Engineer: The target is a cystatin-B-like protein from Anura.

Target sequence: MAMVGGLGKSKPADEALQTLCDQVRPEVEAREGRTFSTFTAVECKTQVVSGTNYFIKVQVSDDEFIHVRVHKALPHEQGKLTLSACQGGKTKQDEILHF

Starting antibody Fv, with its heavy (HC) and light (LC) chains each numbered sequentially: VH: EVQLVESGGGLVQPGGSLRLSCAASGFSVGKVRIHWVRQAPGKGLEWVASIFPPYDYKSYADSVKGRFTISADTSKNTAYLQMNSLRAEDTAVYYCARDEPLSSGRVTGAFDYWGQGTLVTVSS VL: DIQMTQSPSSLSASVGDRVTITCRASQSISRYFAWYQQKPGKAPKLLIYSVTSLQSGVPSRFSGSRSGTDFTLTISSLQPEDFATYYCQQKDDAIFTFGQGTKVEIK

A model of the two together, with the target as the first chain:
Amino acid sequence: MAMVGGLGKSKPADEALQTLCDQVRPEVEAREGRTFSTFTAVECKTQVVSGTNYFIKVQVSDDEFIHVRVHKALPHEQGKLTLSACQGGKTKQDEILHF
Amino acid sequence: EVQLVESGGGLVQPGGSLRLSCAASGFSVGKVRIHWVRQAPGKGLEWVASIFPPYDYKSYADSVKGRFTISADTSKNTAYLQMNSLRAEDTAVYYCARDEPLSSGRVTGAFDYWGQGTLVTVSS
Amino acid sequence: DIQMTQSPSSLSASVGDRVTITCRASQSISRYFAWYQQKPGKAPKLLIYSVTSLQSGVPSRFSGSRSGTDFTLTISSLQPEDFATYYCQQKDDAIFTFGQGTKVEIK
Repeated sequence: MAMVGGLGKSKPADEALQTLCDQVRPEVEAREGRTFSTFTAVECKTQVVSGTNYFIKVQVSDDEFIHVRVHKALPHEQGKLTLSACQGGKTKQDEILHF
Repeated sequence: EVQLVESGGGLVQPGGSLRLSCAASGFSVGKVRIHWVRQAPGKGLEWVASIFPPYDYKSYADSVKGRFTISADTSKNTAYLQMNSLRAEDTAVYYCARDEPLSSGRVTGAFDYWGQGTLVTVSS
Repeated sequence: DIQMTQSPSSLSASVGDRVTITCRASQSISRYFAWYQQKPGKAPKLLIYSVTSLQSGVPSRFSGSRSGTDFTLTISSLQPEDFATYYCQQKDDAIFTFGQGTKVEIK
């Protein structure tokens, strides 16, 4: 059983988070059914599990956002990234919630 | 004029296979998500599968996963549904449908054009 | 997967009536939500996409709305051509789900 922590406080995105988002971007585009001209992480919440779940608000146009969940495995699993879920059709004001 | 034309339906025995075709005109299959949706006689609509050809990204309903394969041939502007290990509950009219982004590039997740369907009957 | 529960399963109405059909999602979903009309022997026709947006060529008597996980299709004044079956549909990730349908019959 994976340990599940609560969803952390929202934090602004940094370069490391953007790098993480860039690695899953092709799969996000595939699941959404289009390619993006911009793909900018703006904030995230984290959840402690076996590894870390990142719940990320990603800006894809001036007024369009997507929430993505990415699992980063523990270091002994080489920190493998898995795109767990996407919720498109979000606005700037939509709070990151558990999904 | 946007059109989608399904073909390949027919009578098949349980355990058999069938390949459906969805010939598209008026747009490129290779740029948009294409879906298969089925409707059993007297029943509601059930989404079956989709493909987003730019990434060859395929998605399936649980009821068909492992038995059906969606594909697209952009040179023929046609999508396909390969159906294997067919069961009586797969009996339905099969529609193909287009899920095209708005001119803004925003995806709606809605199916704006549909074919007229092709009947698949799975019966001994 | 998201379950879409549509109600009522059928209704009887007269020309001129205001008709509402509700679709409830089993959990919170995005704005990837649509309504379709289907007449016997025909393919479904898109009415509303993105919760409230009217598809081109669809009469303005059709409207869509949302309250939380409840989505509503309203026909403000039912016309003879509106007797049909109506389906809701959502997209979550790359999985698509239809409601069970609502048959609108002449009273």

Analyst: All structures and effects here come from computation, not experiment.

Engineer: Does HC Y55T reduce binding to the target?

Analyst: Yes, it is predicted to. In CDR-H2, Y55 lies against P26, E29 and A30 of the target helix and hydrogen-bonds to E29. Threonine reaches only A30, which suggests that tyrosine's shape and reach matter here.

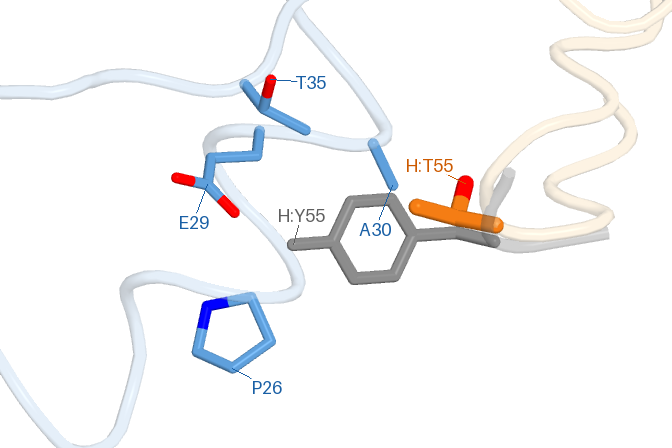
HC Y55T beside target P26, E29 and A30, with the old side chain gray, the new one orange and target residues blue. Dashes in these pictures mark polar contacts in a single prediction; the description keeps to bonds found in a majority of the models.

Engineer: If we make HC F52K, do we lose affinity?

Analyst: Yes, predicted affinity falls sharply. F52, also in CDR-H2, rests against target A30, G33 and R34. Lysine yields no reliable pose, so its contacts are unknown, but a positive charge near R34 may be a poor substitute for a ring.

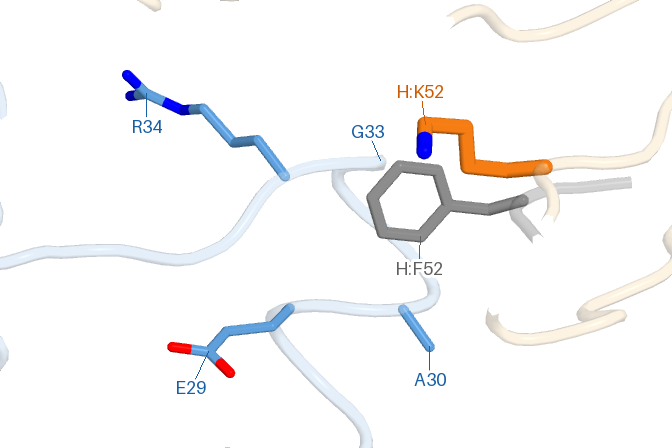
HC F52K with target A30, G33 and R34.

Engineer: Sort HC Y55H + LC D93Y into one of three bins: stronger binder, weaker binder, or no change.

Analyst: A much weaker binder, as modelled. The pair alters both the helix contact and D93 in CDR-L3, which forms a salt bridge with target R31 and a hydrogen bond to the C86 backbone. No dependable pose emerges, and this candidate cannot separate the two mutations.

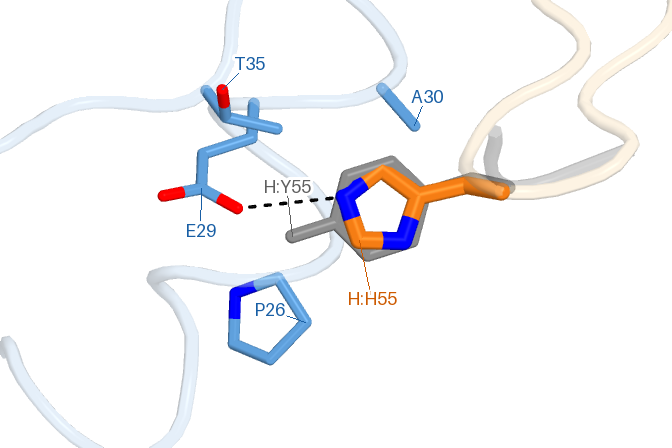
HC Y55H, one of the two mutations, with target P26, E29 and A30.

Engineer: Would LC I29S bind any differently from the parent sequence?

Analyst: Yes, more strongly in the prediction, so it becomes the parent sequence. Neither residue makes steady contact with the target at this CDR-L1 position, so the contacts leave the gain unexplained.

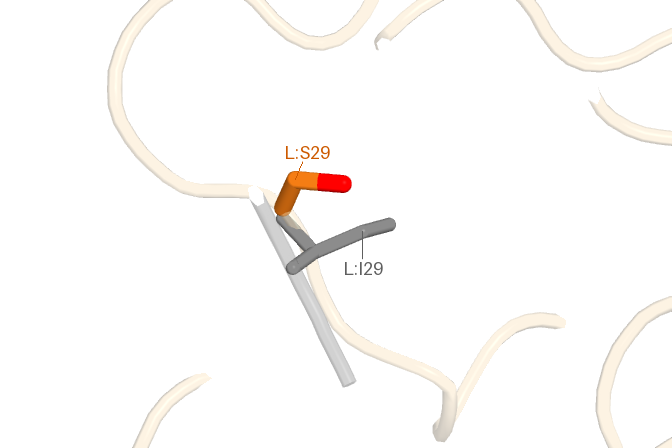
LC I29S, with no target residue close enough to draw.

Engineer: Does LC K91Y reduce binding?

Analyst: Yes, computed binding drops. In CDR-L3, both residues hydrogen-bond to the backbone of target R31, but nearby contacts shift, and LC A94 loses touch with R31. A flexible, positive side chain may suit the neighboring target E32 better than a rigid ring.

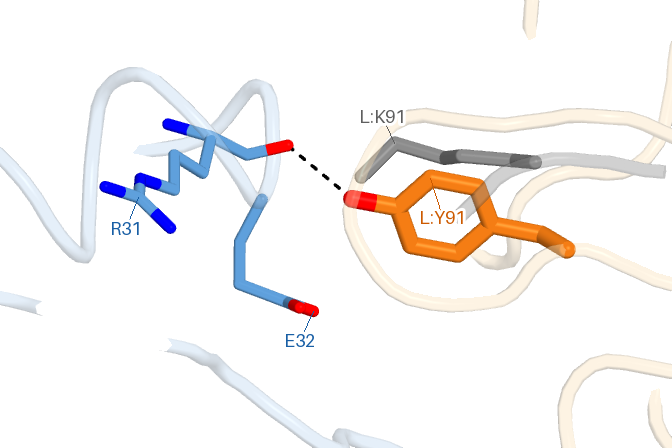
LC K91Y with target R31 and E32.

Engineer: If we make LC D93N, do we lose affinity?

Analyst: No, predicted affinity is about the same, and we keep the parent sequence. Asparagine replaces the salt bridge to target R31 with a hydrogen bond, retains the bond to the C86 backbone and touches R31 and A85. The negative charge appears dispensable if polar contacts remain.

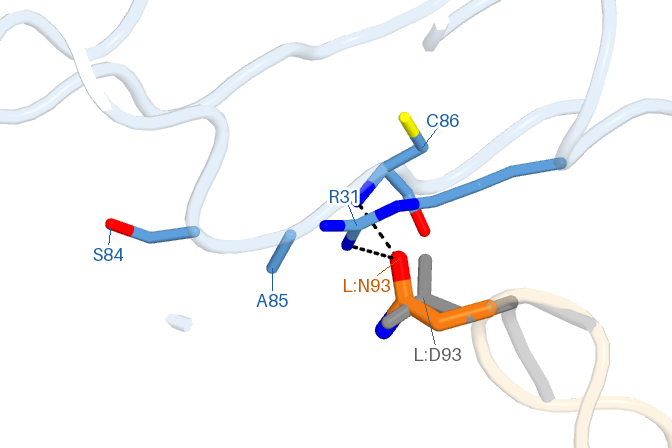
LC D93N with target R31, A85 and C86.

Engineer: Which bin for LC K91R: stronger, weaker or no change?

Analyst: Essentially no predicted change, so lysine stays. Arginine keeps the bond to the target R31 backbone and adds a salt bridge and backbone hydrogen bond with E32. Meanwhile HC G105 loses its bond to target R34, and LC A94 its contact with R31, so gains and losses may cancel.

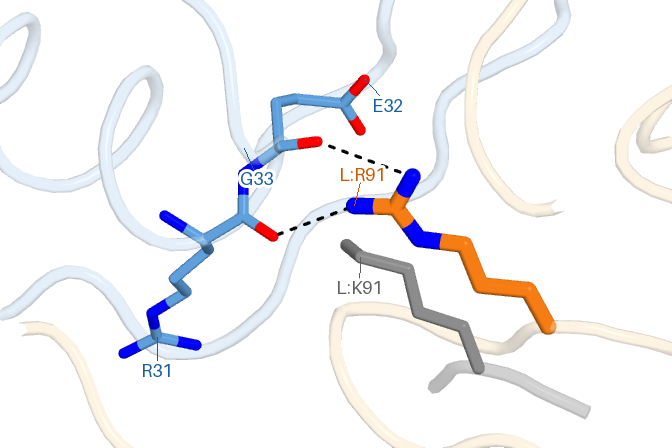
LC K91R with target R31 and E32.

Engineer: Would LC D93A bind any differently?

Analyst: Yes, it is expected to bind more weakly. Alanine touches target R31 but forms neither the salt bridge nor the bond to C86. Since asparagine is tolerated, the missing hydrogen bonds are the likely cost.

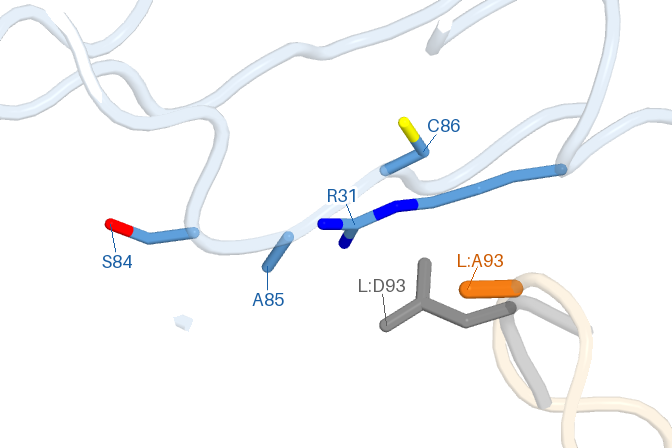
LC D93A with target R31 and C86.

Engineer: Does LC D93Y on its own reduce binding?

Analyst: Yes, by a large predicted margin. Tyrosine lies against target R31, A85 and C86 and bonds to the S84 backbone, but aspartate's polar links are gone. HC R106 also loses its salt bridge to target D63, so the bulky ring may disturb the wider fit. This mutation could account for the earlier result with HC Y55H, whose own effect remains unknown.

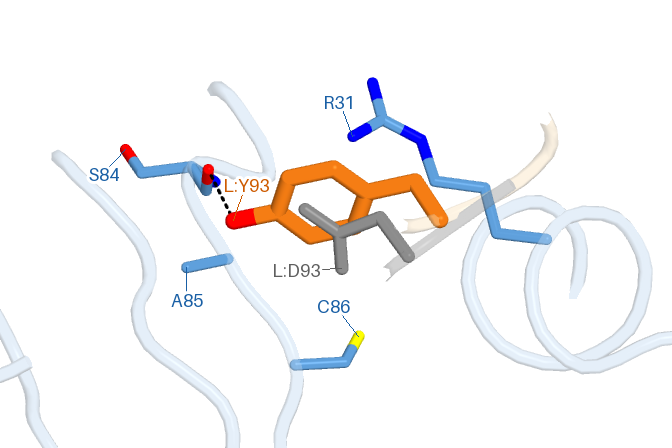
LC D93Y with target R31, S84, A85 and C86.

Engineer: If we make HC Y55W, do we lose affinity?

Analyst: Yes, modelled affinity falls. Like tyrosine, tryptophan covers target P26, E29 and A30 and hydrogen-bonds to E29, so the contacts don't explain the loss. Both a smaller and a larger residue fall short of tyrosine.

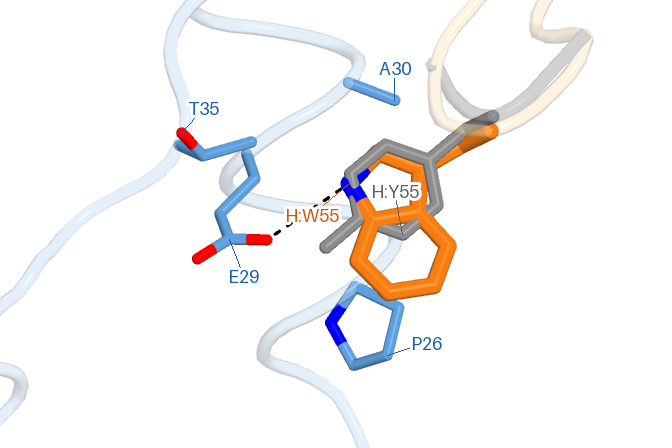
HC Y55W with target P26, E29 and A30.

Engineer: Is HC V32D + HC R33N a stronger binder, a weaker one, or unchanged?

Analyst: A stronger binder by prediction, and the new parent sequence. In CDR-H1, position 32 has no steady target contact before or after. R33 bonds to the backbone of target A30 and R31, whereas the shorter N33 sits against G33 and bonds to its backbone. LC S30 and LC K91 also gain bonds to the backbone of target G88 and E32, respectively. A compact amide may suit the exposed backbone at a glycine, but neither mutation can be credited alone.

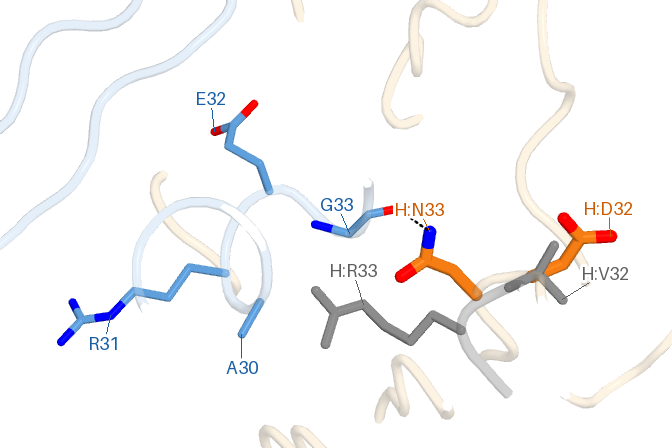
HC V32D + HC R33N with target A30, R31, E32 and G33.

Engineer: Would LC S28N bind any differently?

Analyst: Yes, more strongly as computed, and it is carried forward. This CDR-L1 serine only grazes target K90 and L97. Asparagine rests against Q87 and hydrogen-bonds to K90. Its longer polar side chain seems to outweigh the loss of the bond between LC S30 and target G88.

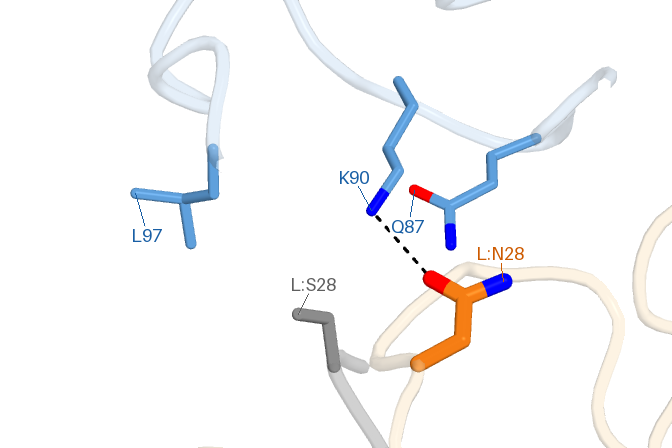
LC S28N with target Q87, K90 and L97.

Engineer: Does HC N33E + LC A94Y reduce binding?

Analyst: Yes, the predicted drop is large, with no trustworthy pose. In the parent sequence, N33 bonds to target G33, and A94 in CDR-L3 touches target R31. Glutamate might be repelled by target E32, or tyrosine might crowd R31, but their effects cannot be separated.

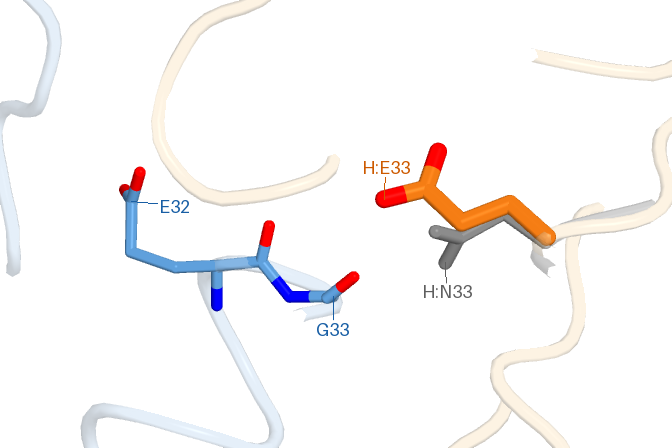
HC N33E, one of the two mutations, with target E32 and G33.

Engineer: If we make HC L102Y + HC S103K, do we lose affinity?

Analyst: Yes, expected affinity falls. Neither CDR-H3 position contacts the target steadily, before or after. Further along the loop, however, G105 loses its backbone bond to target R34, and R106 its packing and salt bridge with target E64. Together the mutations may reshape the loop.

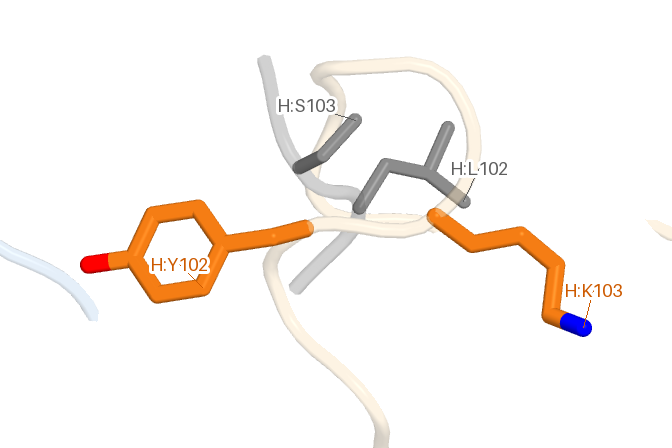
HC L102Y + HC S103K, with no target residue close enough to draw.

Engineer: Where does LC Y32I fall: stronger, weaker or no change?

Analyst: Far weaker in the model. Y32 in CDR-L1 hydrogen-bonds to target E32 and lies across E32, G88 and G89. Isoleucine keeps only the glycine contacts, and LC N28 loses its hold on target Q87 and K90. The ring and hydroxyl appear to anchor this loop.

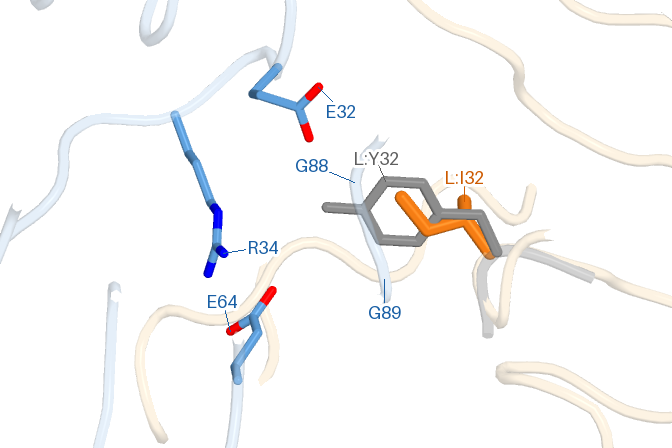
LC Y32I with target E32, G88 and G89.

Engineer: Would LC Y32T bind any differently from the parent sequence?

Analyst: Yes, it is predicted to bind far more weakly. Threonine has a hydroxyl, but it makes no bond to target E32 and only brushes G88 and G89. LC N28 again loses its contacts, and HC R106 its salt bridge to target E64. A hydroxyl without tyrosine's reach seems insufficient.

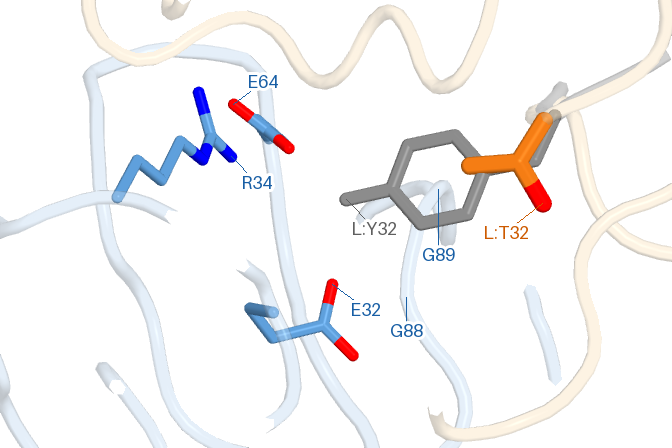
LC Y32T with target E32, G88 and G89.

Engineer: Which design comes out best overall?

Analyst: The one carrying HC V32D + HC R33N + LC S28N + LC I29S. It has a confidently modelled interface and is predicted to bind far better than the start.

Final sequence: VH: EVQLVESGGGLVQPGGSLRLSCAASGFSVGKDNIHWVRQAPGKGLEWVASIFPPYDYKSYADSVKGRFTISADTSKNTAYLQMNSLRAEDTAVYYCARDEPLSSGRVTGAFDYWGQGTLVTVSS VL: DIQMTQSPSSLSASVGDRVTITCRASQNSSRYFAWYQQKPGKAPKLLIYSVTSLQSGVPSRFSGSRSGTDFTLTISSLQPEDFATYYCQQKDDAIFTFGQGTKVEIK

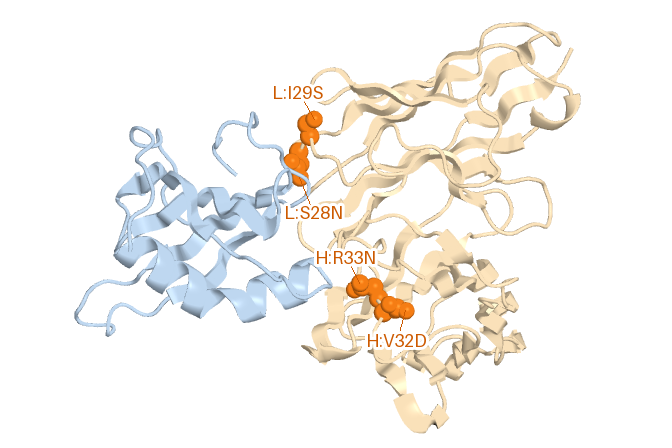
The final complex, with the target pale blue, the binder pale orange and side chains that differ from the start as orange spheres.

Engineer: What does this target want from a binder?

Analyst: Along target P26 to R34, the predictions favor aromatic packing from HC F52 and HC Y55, with HC Y57 also in contact but never varied. They favor tyrosine at LC 32, linking target E32 to G88 and G89, and asparagine at LC 28 to reach Q87 and K90.

Around target R31, E32 and C86, they favor lysine or arginine at LC 91 and a compact hydrogen-bonding residue, aspartate or asparagine, at LC 93. HC D32 and HC N33 are favored as a pair, and LC S29 for no clear reason.

They disfavor replacing HC F52, HC Y55 or LC Y32 with the residues tried, tyrosine at LC 91 or 93, and alanine at LC 93. They also caution against disturbing CDR-H3, where G105 and R106 hold target R34, D63 and E64, even through positions with no steady contact of their own.